Mutating a nanobody against ExbD

The target was the biopolymer transporter ExbD from Actinomycetota, possibly a single domain of it.

Target sequence: MPERYDLRAMQYGPDPMMFFEDTFNRISAELNPGQEATVVVNPEKMNEPVAQIANLAEASGLSVIMVRETASDEAVIEVKKRAA

Starting nanobody, numbered sequentially: EVQLQASGGGFVQPGGSLRLSCAASGYKVYFPTVGWFRQAPGKEREFVSAIRSGVGVTTYYADSVKGRFTISRDNSKNTVYLQMNSLRAEDTATYYCAPLRNPDRPRYIGEYGYWGQGTQVTVSS

Backbone model:
Amino acid sequence: MPERYDLRAMQYGPDPMMFFEDTFNRISAELNPGQEATVVVNPEKMNEPVAQIANLAEASGLSVIMVRETASDEAVIEVKKRAA
Amino acid sequence: EVQLQASGGGFVQPGGSLRLSCAASGYKVYFPTVGWFRQAPGKEREFVSAIRSGVGVTTYYADSVKGRFTISRDNSKNTVYLQMNSLRAEDTATYYCAPLRNPDRPRYIGEYGYWGQGTQVTVSS
Repeated sequence: MPERYDLRAMQYGPDPMMFFEDTFNRISAELNPGQEATVVVNPEKMNEPVAQIANLAEASGLSVIMVRETASDEAVIEVKKRAA
Repeated sequence: EVQLQASGGGFVQPGGSLRLSCAASGYKVYFPTVGWFRQAPGKEREFVSAIRSGVGVTTYYADSVKGRFTISRDNSKNTVYLQMNSLRAEDTATYYCAPLRNPDRPRYIGEYGYWGQGTQVTVSS
């Protein structure tokens, strides 16, 4: 079953890239290989494009399946933990 | 519902060129990996090409189209293109594009979803 990580209420801090890098590392560590997850973020809390934030997941062993911006304050990033 | 729509097909003489486009219906959806497949009458849908965008860009081609077809992406338009050169009669097919659902296996049709309508390419013999 896909896990869901809703990060919209969290504080991203002065460096959202560092926050998401650390957060994707933690999410990856919690998932089993091949497991999917949905990560929800609030784009209004950062200046970086959501796609750039999503690319940080690739470095953590999470392949990005899709990025969907559903509202000004909501974007959905679907990821899958790589098998190897 | 998100669908990738293929367009740009047509009639062309052998040796000619066409450029196909693949765009999401609606905007604000981004798929890092998109693939092209084709299906001729009476045959199974087969892999043609795929493009994966992440830290860098990786492209994949079926042996039958390598050197003749080029896949590319314009992120400003959220559109993937398939440039088809040196077309042959055997390239005649309906061409489909779809996003990859399993990033580990870009050549396997079973790992693609959200299939939309295809676009017909006819190379006159």

All structures were predicted, and each effect came from comparing modelled interfaces rather than from measurement.

The first round combined G54F/D104E. The binder's G54, in CDR2, only grazed N55 in a target helix, while its D104, in CDR3, grazed the target's loop residues R82 and A83. The variant showed better predicted binding and became the baseline. F54 lay against the target's A54, N55, E58 and V64, and E104 reached R82 and hydrogen-bonded to the backbone of A83. Elsewhere, the binder's P32 gained contact with the target's I65, Y30 lost its packing against V67, and R52 was no longer close to the like-charged R82. Both larger side chains probably filled empty space, but this round could not divide the credit.

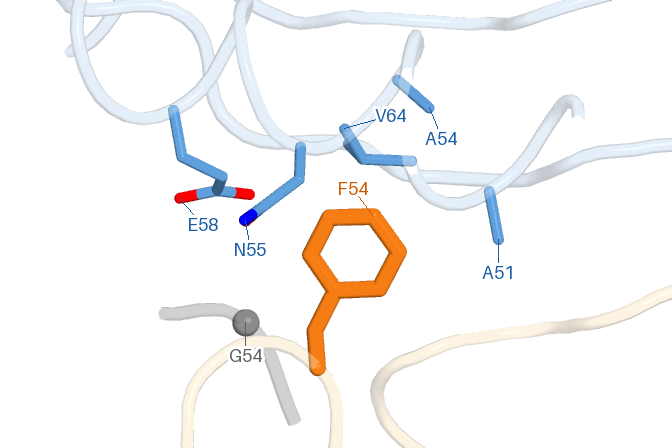
G54F near the target's A51, A54, N55, E58 and V64, with the old side chain gray, the new one orange and target residues blue. Dashes in these pictures mark polar contacts in a single prediction; only those that persist from model to model count as bonds in the text.

The next round tried N102D in CDR3, where the asparagine rested against the target's K80. This mutation weakened predicted binding. D102 kept the contact and added a salt bridge with K80, so the contacts did not explain the loss. One possibility is that stripping water from the new charge cost more than the ion pair returned.

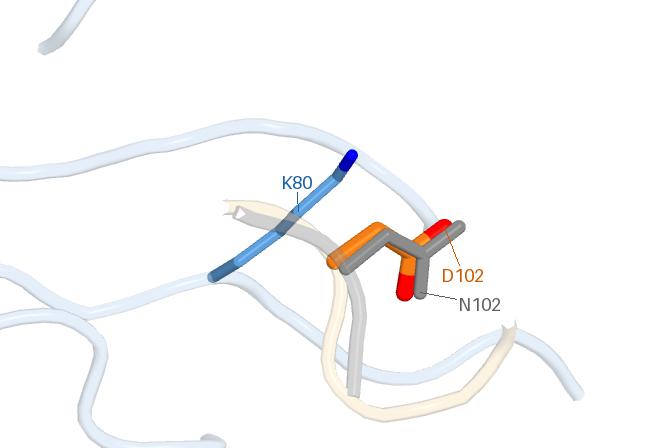
N102D beside the target's K80.

F54G/V55M changed neighbouring CDR2 residues. F54 had covered the target's A54, N55, E58 and V64, and V55 had touched N55 and E58. The variant was predicted to bind less strongly than the baseline. M55 reached the target's E58 and A59, but G54 hardly met E58, and the shifts around the binder's Y30, P32 and R52 were reversed. The methionine apparently could not make up for the missing ring.

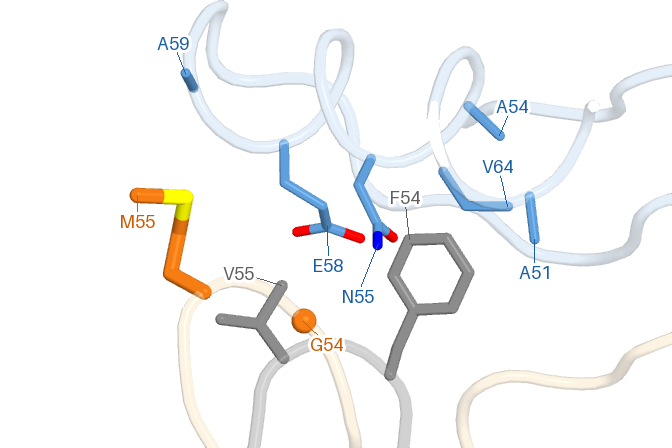
F54G/V55M with the target's A51, A54, N55, E58, A59 and V64.

E104R reversed the charge of the binder residue that lay against the target's R82 and bonded to the backbone of A83. Compared with the baseline, predicted binding was far weaker. No reliable bound arrangement emerged, so new contacts could not be read. Repulsion between the new arginine and the target's R82 was a likely cause.

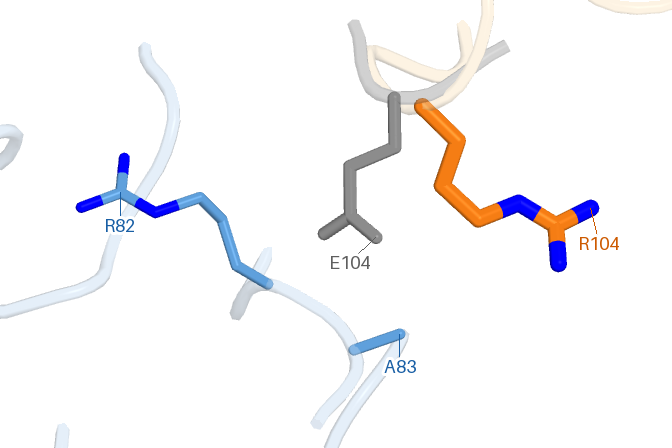
E104R beside the target's R82 and A83.

F54G was then made alone, removing the ring from the target's A54, N55, E58 and V64. The prediction classed it as affinity-reducing. G54 merely brushed the target's N55, the binder's P32 lost I65, Y30 regained its packing against V67, and R52 again approached R82. Because E104 stayed in place, this round isolated the value of the phenylalanine, which probably lay in burying the patch between the target's helix and strand.

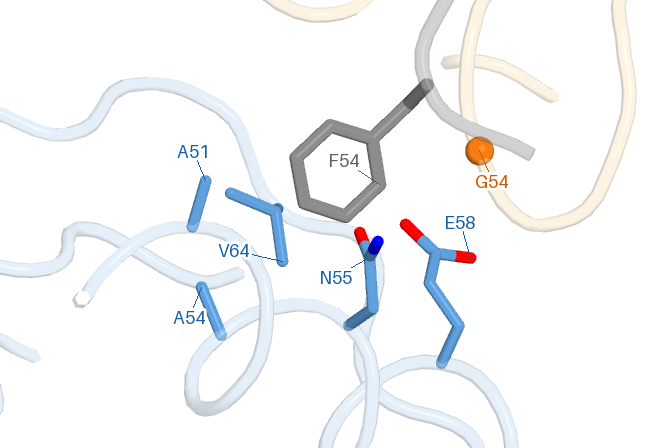
F54G with the target's A51, A54, N55, E58 and V64.

Y30V/F54I/V55L involved both CDR1 and CDR2. Y30 shared a backbone hydrogen bond with the target's V67, F54 covered A54, N55, E58 and V64, and V55 touched N55 and E58. The variant showed far better predicted binding and became the baseline, with E104 retained. V30 kept the backbone bond. I54 contacted the target's A54, E58 and V64, while L55 touched N55 and E58 and extended to A59. The two aliphatic side chains may have fitted the helix more closely as a pair, although none of the mutations was isolated here.

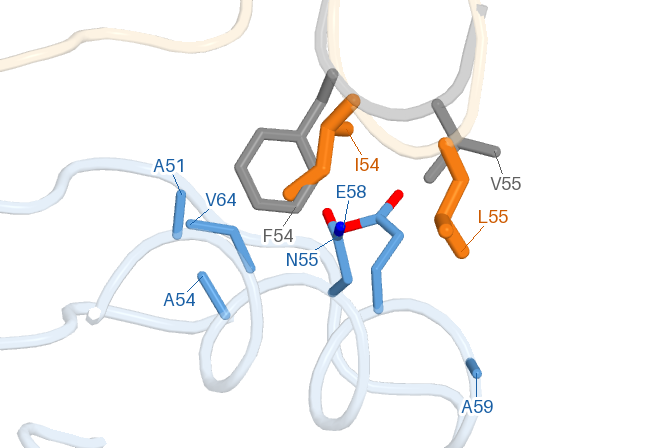
F54I and V55L with the target's A51, A54, N55, E58, A59 and V64.

The following round tried V29Y/R101K/N102T. In CDR1, V29 lay against the target's M66 and R68. In CDR3, R101 formed salt bridges with the target's E36 and E78 and touched I65, while N102 met K80. These mutations greatly weakened predicted binding, and the model found no convincing complex. Tyrosine may have crowded the strand, or lysine may have failed to span the acidic residues as arginine's broad guanidinium group did. The separate effects were unknown.

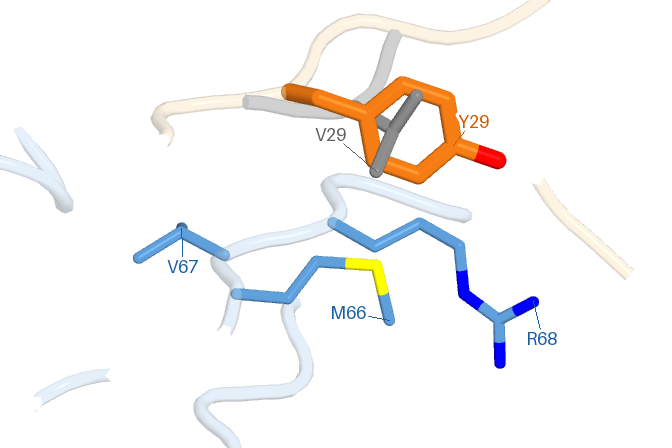
V29Y with the target's M66, V67 and R68.

In R52I/L55Y/R101K, the binder gave up R52, which formed a salt bridge with the target's E58 and a hydrogen bond to the backbone of V64. It also replaced L55, against N55, E58 and A59, and R101, against E36, E78 and I65. The variant was expected to bind far less strongly than the baseline, and its placement was uncertain. Isoleucine could make neither of the polar interactions of R52, a plausible cause, though the other mutations may have contributed.

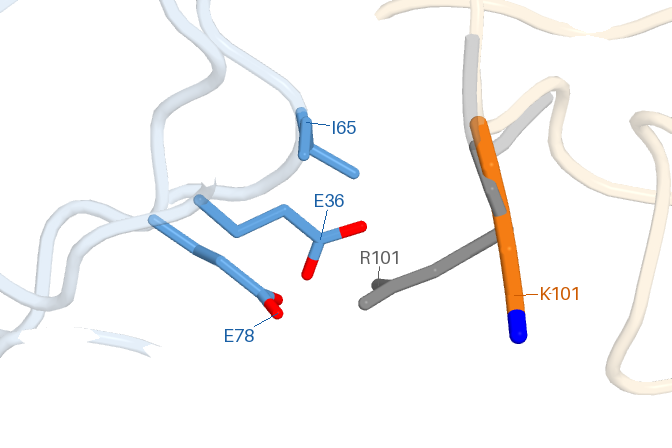
R101K near the target's E36, I65 and E78, with the variant laid onto the earlier design's pose.

F31V shrank the CDR1 residue that rested on the target's M66. Against the baseline, predicted binding was weaker. V31 only skimmed the target's I65 and M66, and new contacts from the binder's V2 to M66 and K28 to E69 did not compensate. Aromatic rings pair well with methionine, and valine was probably too short to do the same job.

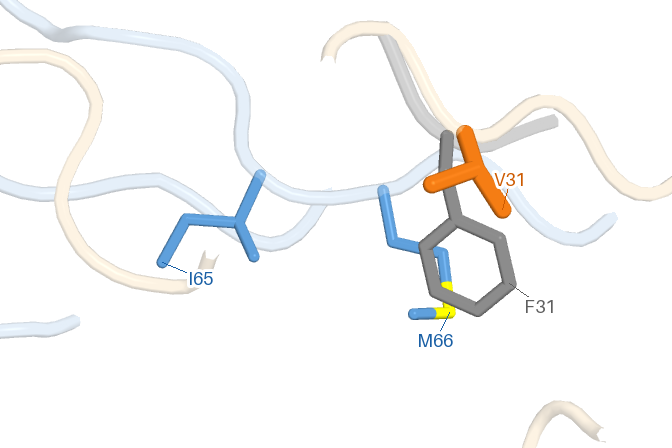
F31V beside the target's I65 and M66.

V29D/F31Y/I54V altered a set of hydrophobic contacts: V29 with the target's M66 and R68, F31 with M66, and I54 with A54, E58 and V64. The combination was computed to be strongly affinity-reducing and gave no dependable complex. Although aspartate might have paired with the target's R68, it would also have put a charge beside M66. That cost could not be separated from the added hydroxyl or the shorter CDR2 side chain.

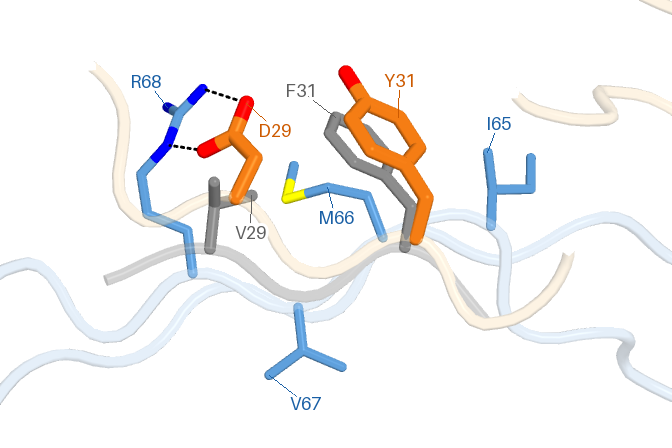
V29D and F31Y with the target's I65, M66, V67 and R68.

Next came V30G/P103F. The binder's V30 made the backbone bond to the target's V67, and P103, in CDR3, sat against S63. The variant showed far poorer predicted binding, with no clear docking position. Glycine can still form backbone bonds, but it may have loosened CDR1. Replacing proline with phenylalanine may also have freed CDR3 or crowded the target.

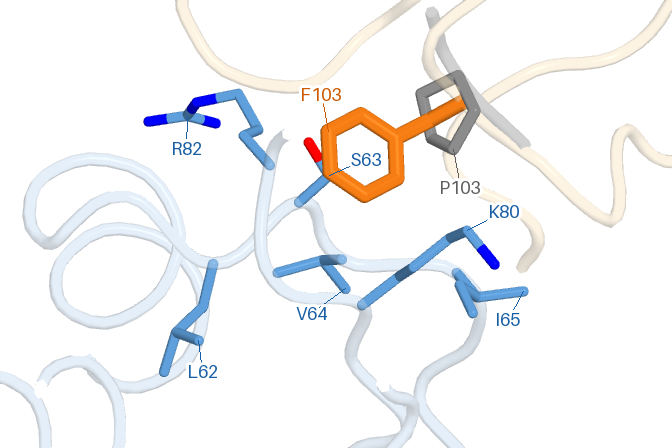
P103F near the target's L62, S63, V64, I65, K80 and R82, with the variant laid onto the earlier design's pose.

P32I/P103Q replaced two binder prolines, P32 against the target's V64 and I65, and P103 against S63. The pair sharply weakened predicted binding, and the nanobody could not be placed with confidence. Proline restricts the backbone, so either residue may have held its loop in a shape suited to the target's strand.

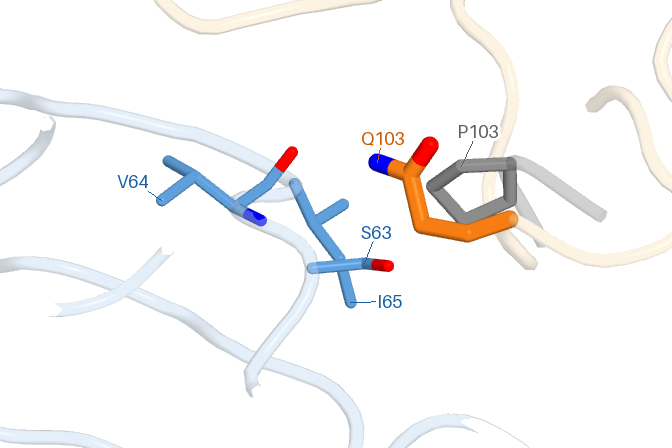
P103Q near the target's S63, V64 and I65, with the variant laid onto the earlier design's pose.

R52Y/I54G/E104D followed. R52 bonded to the target's E58 and V64, I54 covered A54, E58 and V64, and E104 reached R82 and A83. This variant was predicted to bind much less strongly than the baseline, and no trustworthy structure resulted. Losing both the charge and the hydrophobic bulk next to the target's E58 probably undermined CDR2, while the shorter aspartate may have reached A83 less well.

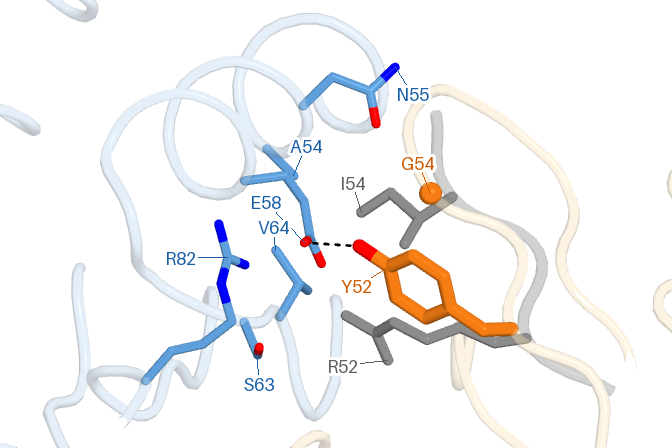
R52Y and I54G with the target's A54, N55, E58, S63, V64 and R82.

Another round combined I54E/P103W/E104D, changing the residues that met the target's A54, E58 and V64, its S63, and its R82 and A83, respectively. Relative to the baseline, predicted binding was much weaker, and the binding mode was unresolved. Glutamate would have brought a negative charge beside the target's E58, and tryptophan would have needed far more room than proline. Either could have accounted for the loss.

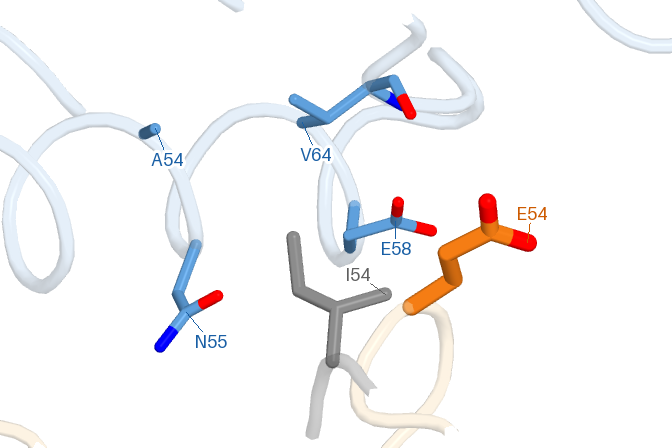
I54E with the target's A54, N55, E58 and V64.

F31Q/I54T/R101K replaced F31 on the target's M66, I54 on A54, E58 and V64, and R101 on E36, E78 and I65. The prediction classed the set as strongly affinity-reducing, with no credible bound structure. Polar side chains probably suited the two hydrophobic sites poorly. R101K had again appeared in a large loss, but always with other mutations, so its own cost remained unknown.

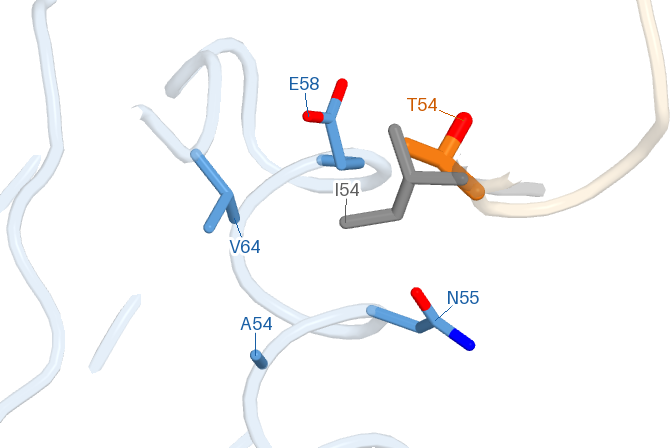
I54T with the target's A54, N55, E58 and V64.

I54V/L55S shortened both CDR2 residues on the target's helix, where I54 touched A54 and E58, along with the strand's V64, and L55 touched N55, E58 and A59. The variant showed far poorer predicted binding. V54 contacted the target's N55 and E58 but missed A54 and V64, and S55 made only glancing contact with N55 and E58. The binder's K28 gained packing against E69. The smaller pair most likely left too much of the patch uncovered.

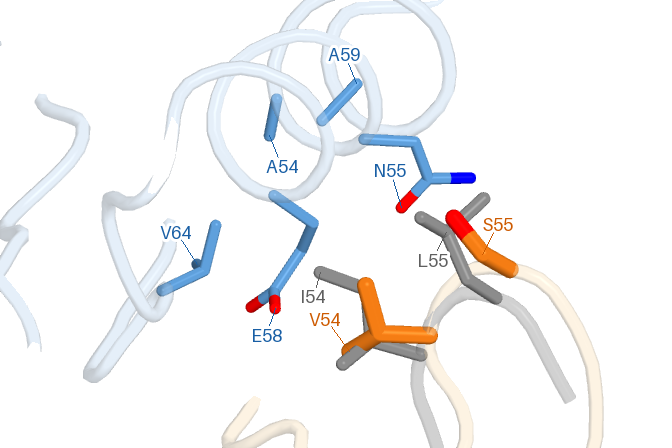
I54V/L55S with the target's A54, N55, E58, A59 and V64.

V30Y restored the original tyrosine where V30 made the backbone bond to the target's V67. This mutation strengthened predicted binding and was kept. Y30 made the same bond, and the binder's K28 gained packing against the target's E69. That packing had also appeared in weaker variants, so the contacts did not fully explain the gain. The result suggested that the earlier improvement from Y30V/F54I/V55L had come from its CDR2 mutations.

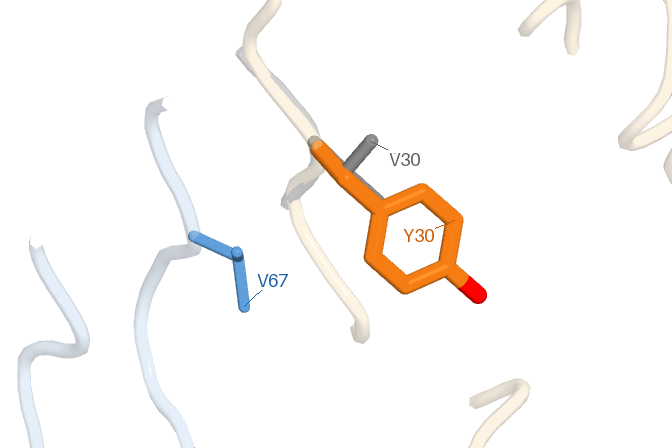
V30Y beside the target's V67.

This variant was the best design overall. It differed from the start by G54I/V55L/D104E, had a confidently modelled interface and was predicted to bind far better.

Final sequence: EVQLQASGGGFVQPGGSLRLSCAASGYKVYFPTVGWFRQAPGKEREFVSAIRSILGVTTYYADSVKGRFTISRDNSKNTVYLQMNSLRAEDTATYYCAPLRNPERPRYIGEYGYWGQGTQVTVSS

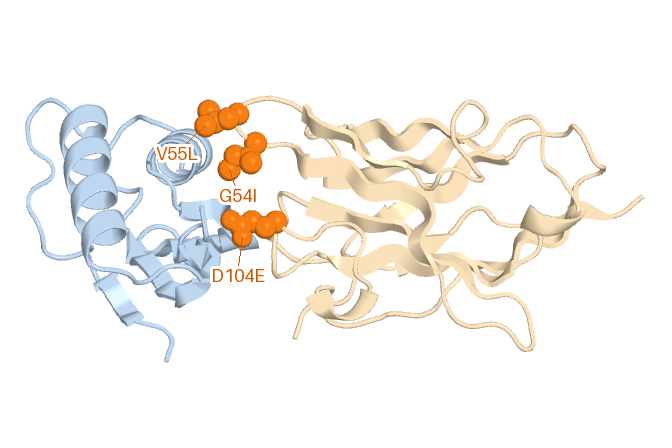
The whole final complex, with the target pale blue, the binder pale orange and side chains that differ from the start as orange spheres.

For this target, the predictions favor sizeable hydrophobic side chains at binder positions 54 and 55, best seen as isoleucine and leucine, covering the target's A54, N55, E58, A59 and V64. They also favor a CDR1 that runs along the target's strand, with backbone bonds from K28 to E69 and Y30 to V67. Tyrosine was preferred to valine at binder position 30, as was phenylalanine at position 31, against the target's M66. In CDR3, the predictions favor glutamate at position 104, near the target's R82 and A83, and neutral asparagine at position 102, beside K80.

The best model also retained the binder's R52 opposite the target's E58, R101 opposite E36 and E78, the small hydrophobic V29, and the prolines P32 and P103. These were changed only in combinations, so keeping them is a cautious inference. The predictions argue against shrinking binder position 31 or the pair at 54 and 55, against a positive charge at 104, and against assuming that an added salt bridge, as at 102, will improve binding.